Reading a nanobody interface on a Phanerochaete DUF6593 protein

The surface this nanobody (VHH) covers is a patch of strands and loops, with a couple of helix residues, on a DUF6593 domain-containing protein from Phanerochaete. Every structure and outcome here is a computed prediction, with no experimental measurement behind it.

Target, possibly one domain of the protein: MDLIMSHSDPLKTELSTPDGRVLYSVSTPFKLSNCTTKILKYTPNDGVPEPSGSMQEVARINWHSIHPTRIIYNGQIMEVDKFLPRAGRFTDSRTFVGPDGRTYKWELSRAWHLDVDGEQPTTVVKYHYDNIFTRKKARLEVDASALDILDLIVVTWIYMEKTLRDTIAAASAA

Starting nanobody: EVQLVESGGGVVQPGGSLRLSCVASRINVGSRIMAWYRQTPGNQRDWLATIMTSGSTYYADSVKGRFTVSRDNAKNTVYLQMNSLRPEDTALYYCRDWLLGYWGQGTLVTVSS

Numbering is sequential along each chain, with no antibody scheme. Each trial mutates the template, meaning the best design so far.

Trial 1. Carrying D97→L, the binder is predicted to attach much more firmly. Both side chains at this CDR3 position rest against target Q76, but leucine can plausibly be buried without the cost of stripping water from a charge. CDR1 also shifts: binder I33 leaves target P99 for Y73 and N74, gaining a backbone hydrogen bond to N74, while binder R32 loses its bond to that residue. This becomes the template.

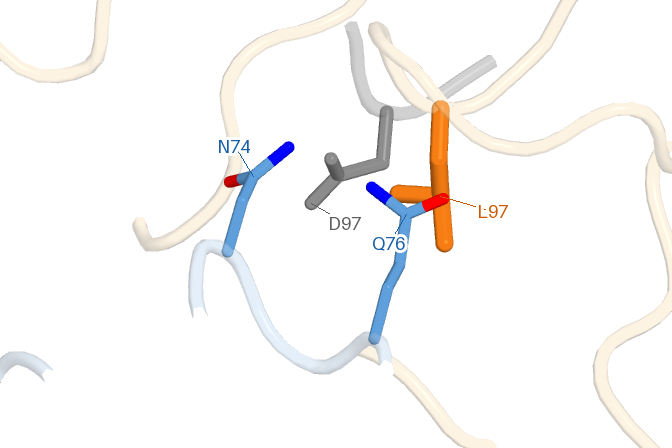
D97→L near target N74 and Q76, with the old side chain gray, the new one orange and target residues blue. The close-ups each come from a single predicted structure, whose polar contacts are dashed; the text counts only contacts that most of the models share.

Trial 2. The M52→F variant seems, in the prediction, to bind much less strongly than the template. In CDR2, methionine touches target P99, and phenylalanine also reaches D100, D148 and I149. However, binder I33 returns to target P99, giving up Y73 and its bond to N74, and binder R32 loses contact with N74. The rigid ring may gain its contacts at CDR1's expense.

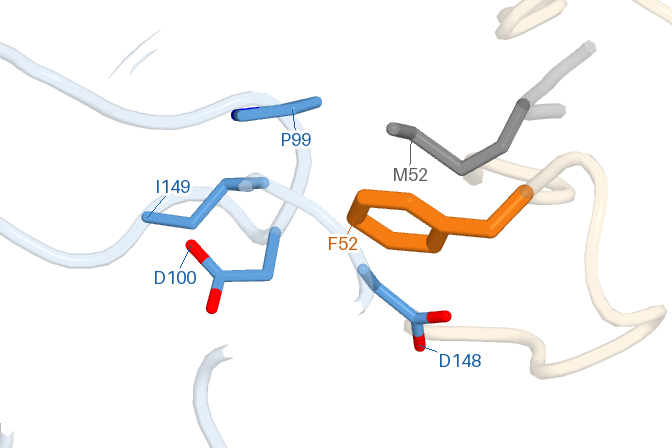
M52→F with target P99, D100, D148 and I149.

Trial 3. As a result of N28→D, predicted affinity is essentially neither gained nor lost. Neither side chain at this CDR1 position makes steady contact with the target, which probably explains why the charge is tolerated. The template keeps N28.

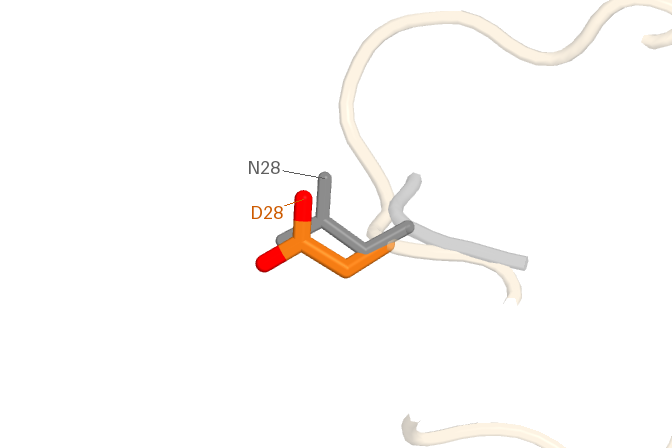
N28→D, with no target residue close enough to draw.

Trial 4. Introduced into the template, Y58→G produces a large loss in predicted binding. The CDR2 tyrosine lies against target D100 and hydrogen-bonds to D148. Glycine has no side chain for either job, and the variant cannot be placed reliably on the target.

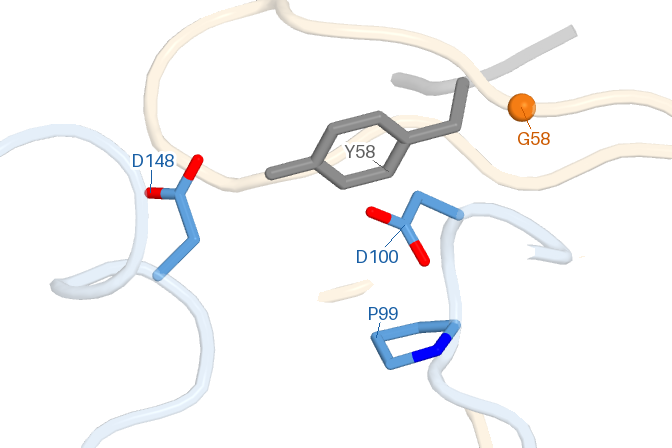
Y58→G with target P99, D100 and D148.

Trial 5. Bottom line on M52→E: much poorer predicted binding. Methionine offers target P99 a flexible, nonpolar partner. Glutamate would bring negative charge near target D148, so repulsion is a likely cause, though there is no dependable complex to inspect.

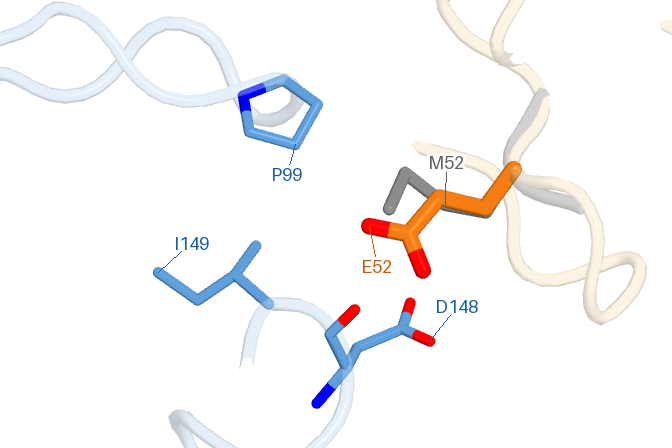
M52→E laid onto the earlier design's pose, with target P99, D148 and I149.

Trial 6. Relative to the template, R32→T + S56→K makes a far poorer predicted binder, with no clear docking position. R32 in CDR1 lies against target N74 and G75, and S56 in CDR2 hydrogen-bonds to D148. Threonine may be too short, or lysine too long despite a charge that suits aspartate. The pair doesn't tell us which.

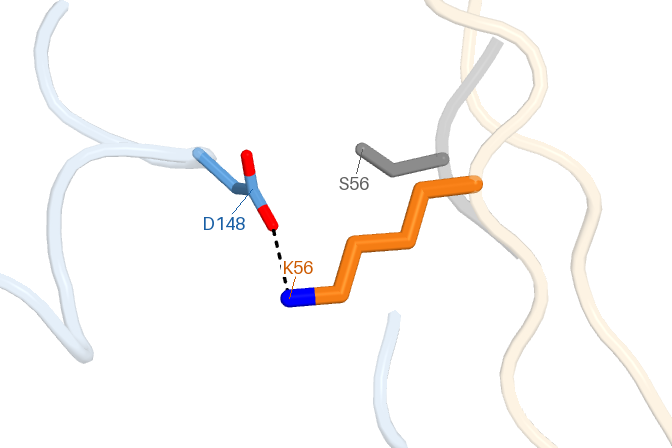
S56→K with target D148.

Trial 7. Carrying W98→Q, the binder is expected to attach far less firmly. This CDR3 tryptophan contacts target Y73, G98, P99 and L152, while its backbone bonds to N74 and Q76. Smaller, polar glutamine presumably cannot replace that broad ring surface, and the variant finds no convincing fit.

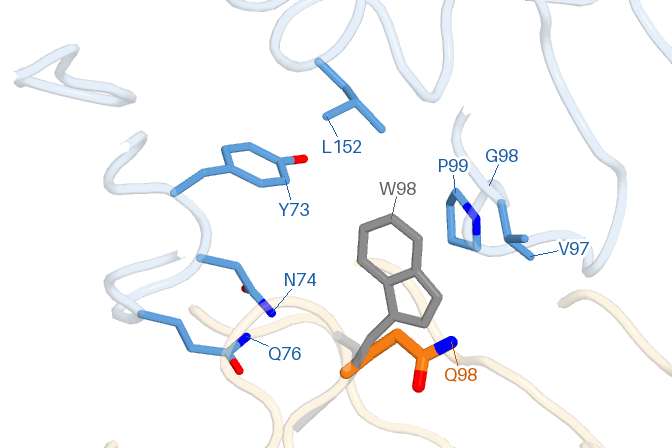
W98→Q laid onto the earlier design's pose, with target Y73, N74, Q76, V97, G98, P99 and L152.

Trial 8. The I33→L + L99→P variant appears to bind more strongly than the template, as modelled. In CDR1, leucine keeps isoleucine's contacts with target Y73 and N74, backbone bond included, and adds target P99. The binder's new proline touches target M78 and F83 as leucine did, and may stiffen CDR3. Either could be responsible, and both go into the template.

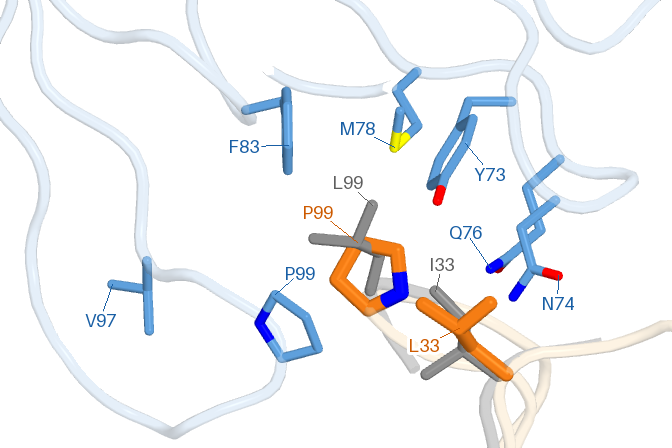
I33→L + L99→P with target Y73, N74, Q76, M78, F83, V97 and P99.

Trial 9. As a result of L100→R, much predicted affinity is lost. The CDR3 leucine sits against target Q76 and M78 and bonds to Q76 through its backbone. Arginine only grazes Q76 and I77, suggesting that a long, charged side chain settles poorly along this strand.

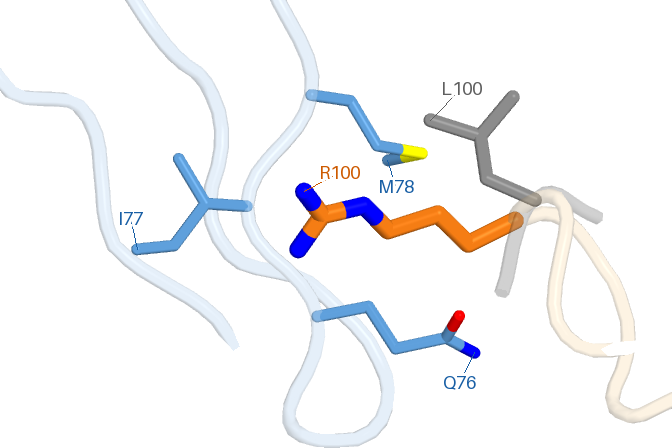
L100→R with target Q76, I77 and M78.

Trial 10. Introduced into the current template, M52→F produces a loss in predicted binding, milder than in trial 2. The ring keeps methionine's contact with target P99 and adds D148 and I149. Those contacts don't explain the drop, but two backgrounds now favor methionine, perhaps for its flexibility.

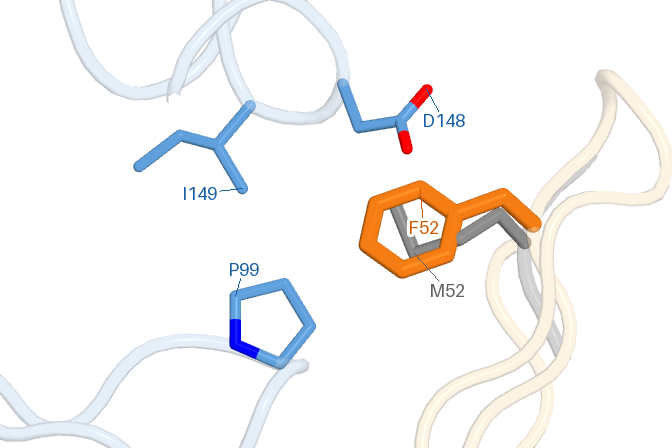
M52→F with target P99, D148 and I149.

Trial 11. Bottom line on L100→W: predicted binding is about the same. Tryptophan loses leucine's packing against target Q76 and M78 but keeps the backbone bond to Q76. That packing therefore looks dispensable, and bulk alone is unlikely to explain arginine's result. Leucine stays.

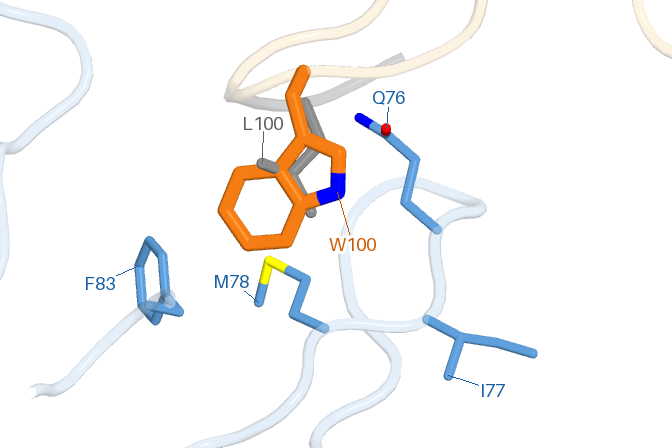
L100→W with target Q76, I77, M78 and F83.

Trial 12. Relative to the template, S31→Y + L33→R makes a much weaker predicted binder, with no trustworthy pose. In CDR1, S31 only brushes target N74, whereas L33 nestles against Y73, N74 and P99. Putting a charge in that snug spot is the natural suspect, but the larger tyrosine could also interfere.

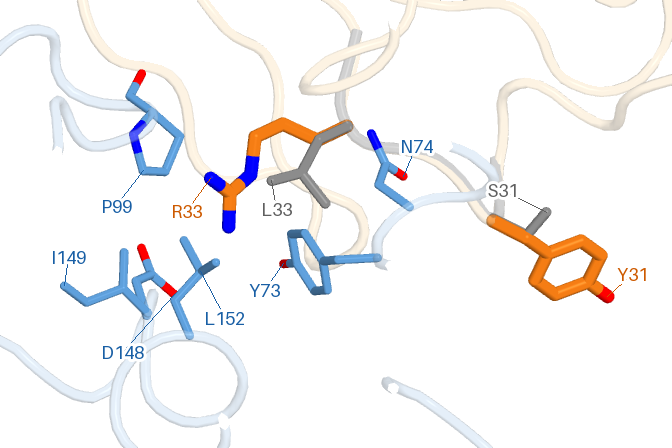
S31→Y + L33→R laid onto the earlier design's pose, with target Y73, N74, P99, D148, I149 and L152.

Trial 13. Carrying S54→G + L100→K, the binder is predicted to hold on much less firmly. Glycine loses the CDR2 serine's faint contact with target D148. Lysine keeps the backbone bond to target Q76 and contact with M78, drops the packing on Q76, and adds a hydrogen bond to the I77 backbone. These contacts hardly explain the loss. A positive charge at binder position 100 may be costly, as in trial 9, or glycine may loosen CDR2.

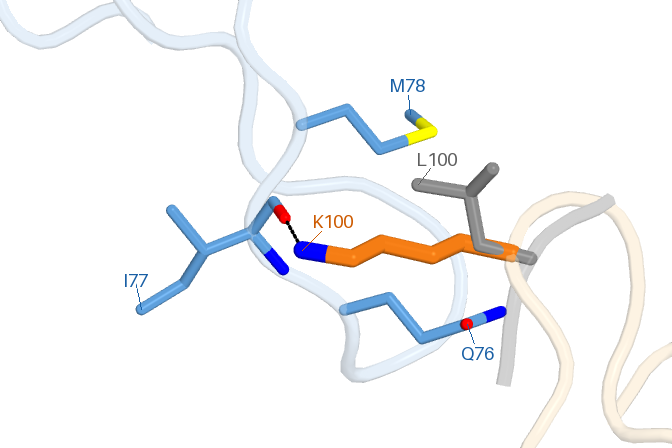
L100→K with target Q76, I77 and M78.

Trial 14. The T50→W variant looks far weaker than the template in predicted binding. This CDR2 threonine touches target P99 and hydrogen-bonds to its backbone. Tryptophan is probably too large for such a close fit, and no reliable complex emerges.

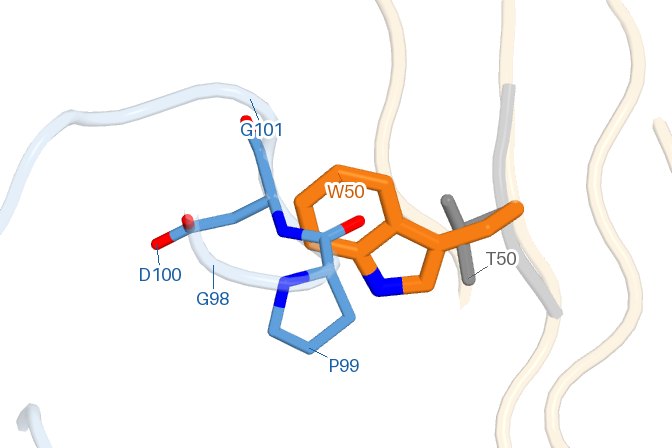
T50→W laid onto the earlier design's pose, with target G98, P99, D100 and G101.

Trial 15. As a result of G101→I, predicted affinity is gained. The CDR3 glycine offers only a backbone bond to target Q76, which isoleucine trades for side-chain packing. Binder P99 now also touches Q76 and bonds to it through its backbone, so the loop may sit more snugly. The template takes this mutation.

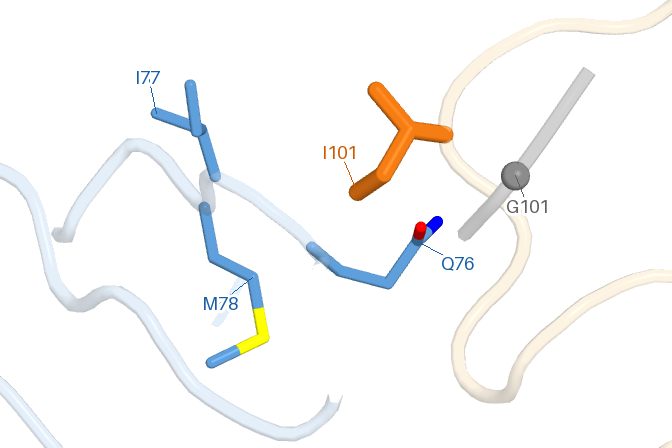
G101→I with target Q76, I77 and M78.

Trial 16. Introduced into the template, T50→E produces a large loss in predicted binding and leaves the pose uncertain. Glutamate would replace threonine's close fit and hydrogen bond at target P99 with a longer, negative side chain near target D100. Together with trial 14, this suggests the position needs something small.

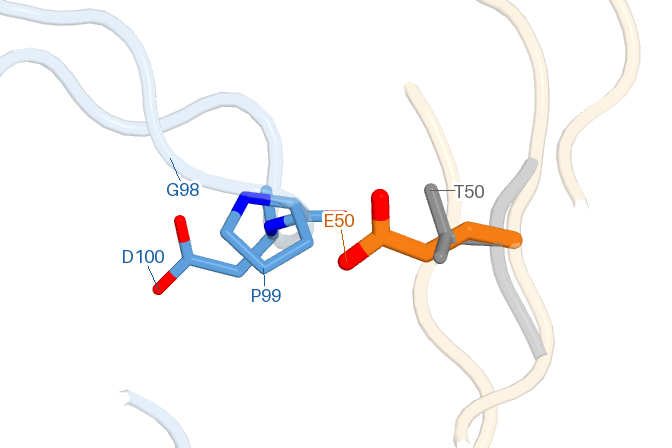
T50→E laid onto the earlier design's pose, with target G98, P99 and D100.

The best design overall comes from trial 15 and carries I33→L + D97→L + L99→P + G101→I. Its interface is modelled with confidence, and its predicted binding is far better than that of the starting nanobody.

Final sequence: EVQLVESGGGVVQPGGSLRLSCVASRINVGSRLMAWYRQTPGNQRDWLATIMTSGSTYYADSVKGRFTVSRDNAKNTVYLQMNSLRPEDTALYYCRLWPLIYWGQGTLVTVSS

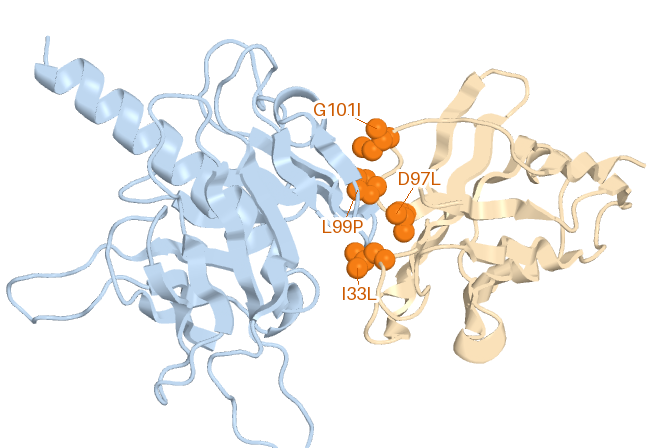
The final complex, with the target pale blue, the binder pale orange and side chains that differ from the start as orange spheres.

So what does this target want? The predictions favor a large aromatic at binder position 98, where tryptophan spans target Y73, F83, G98, P99 and L152. They also favor nonpolar side chains around target Q76, with binder L97 and I101 each supported by a single mutation. Binder L33, against target Y73, N74 and P99, and binder P99, against Q76 and M78, are supported only as a pair.

Along the target's P99 and D148 loops, the predictions favor small, hydrogen-bonding T50, flexible M52, and Y58, which both packs and bonds. Framework W47 rests on target D100 and G101 but is untested. They disfavor acidic or bulky aromatic side chains at binder positions 50 and 52, stripping down Y58 or W98, and arginine at 100. Lysine at 56 or 100 and arginine at 33 are suspect, though each appears only alongside another mutation. Extra contacts alone are a poor guide here, as phenylalanine at 52 shows twice.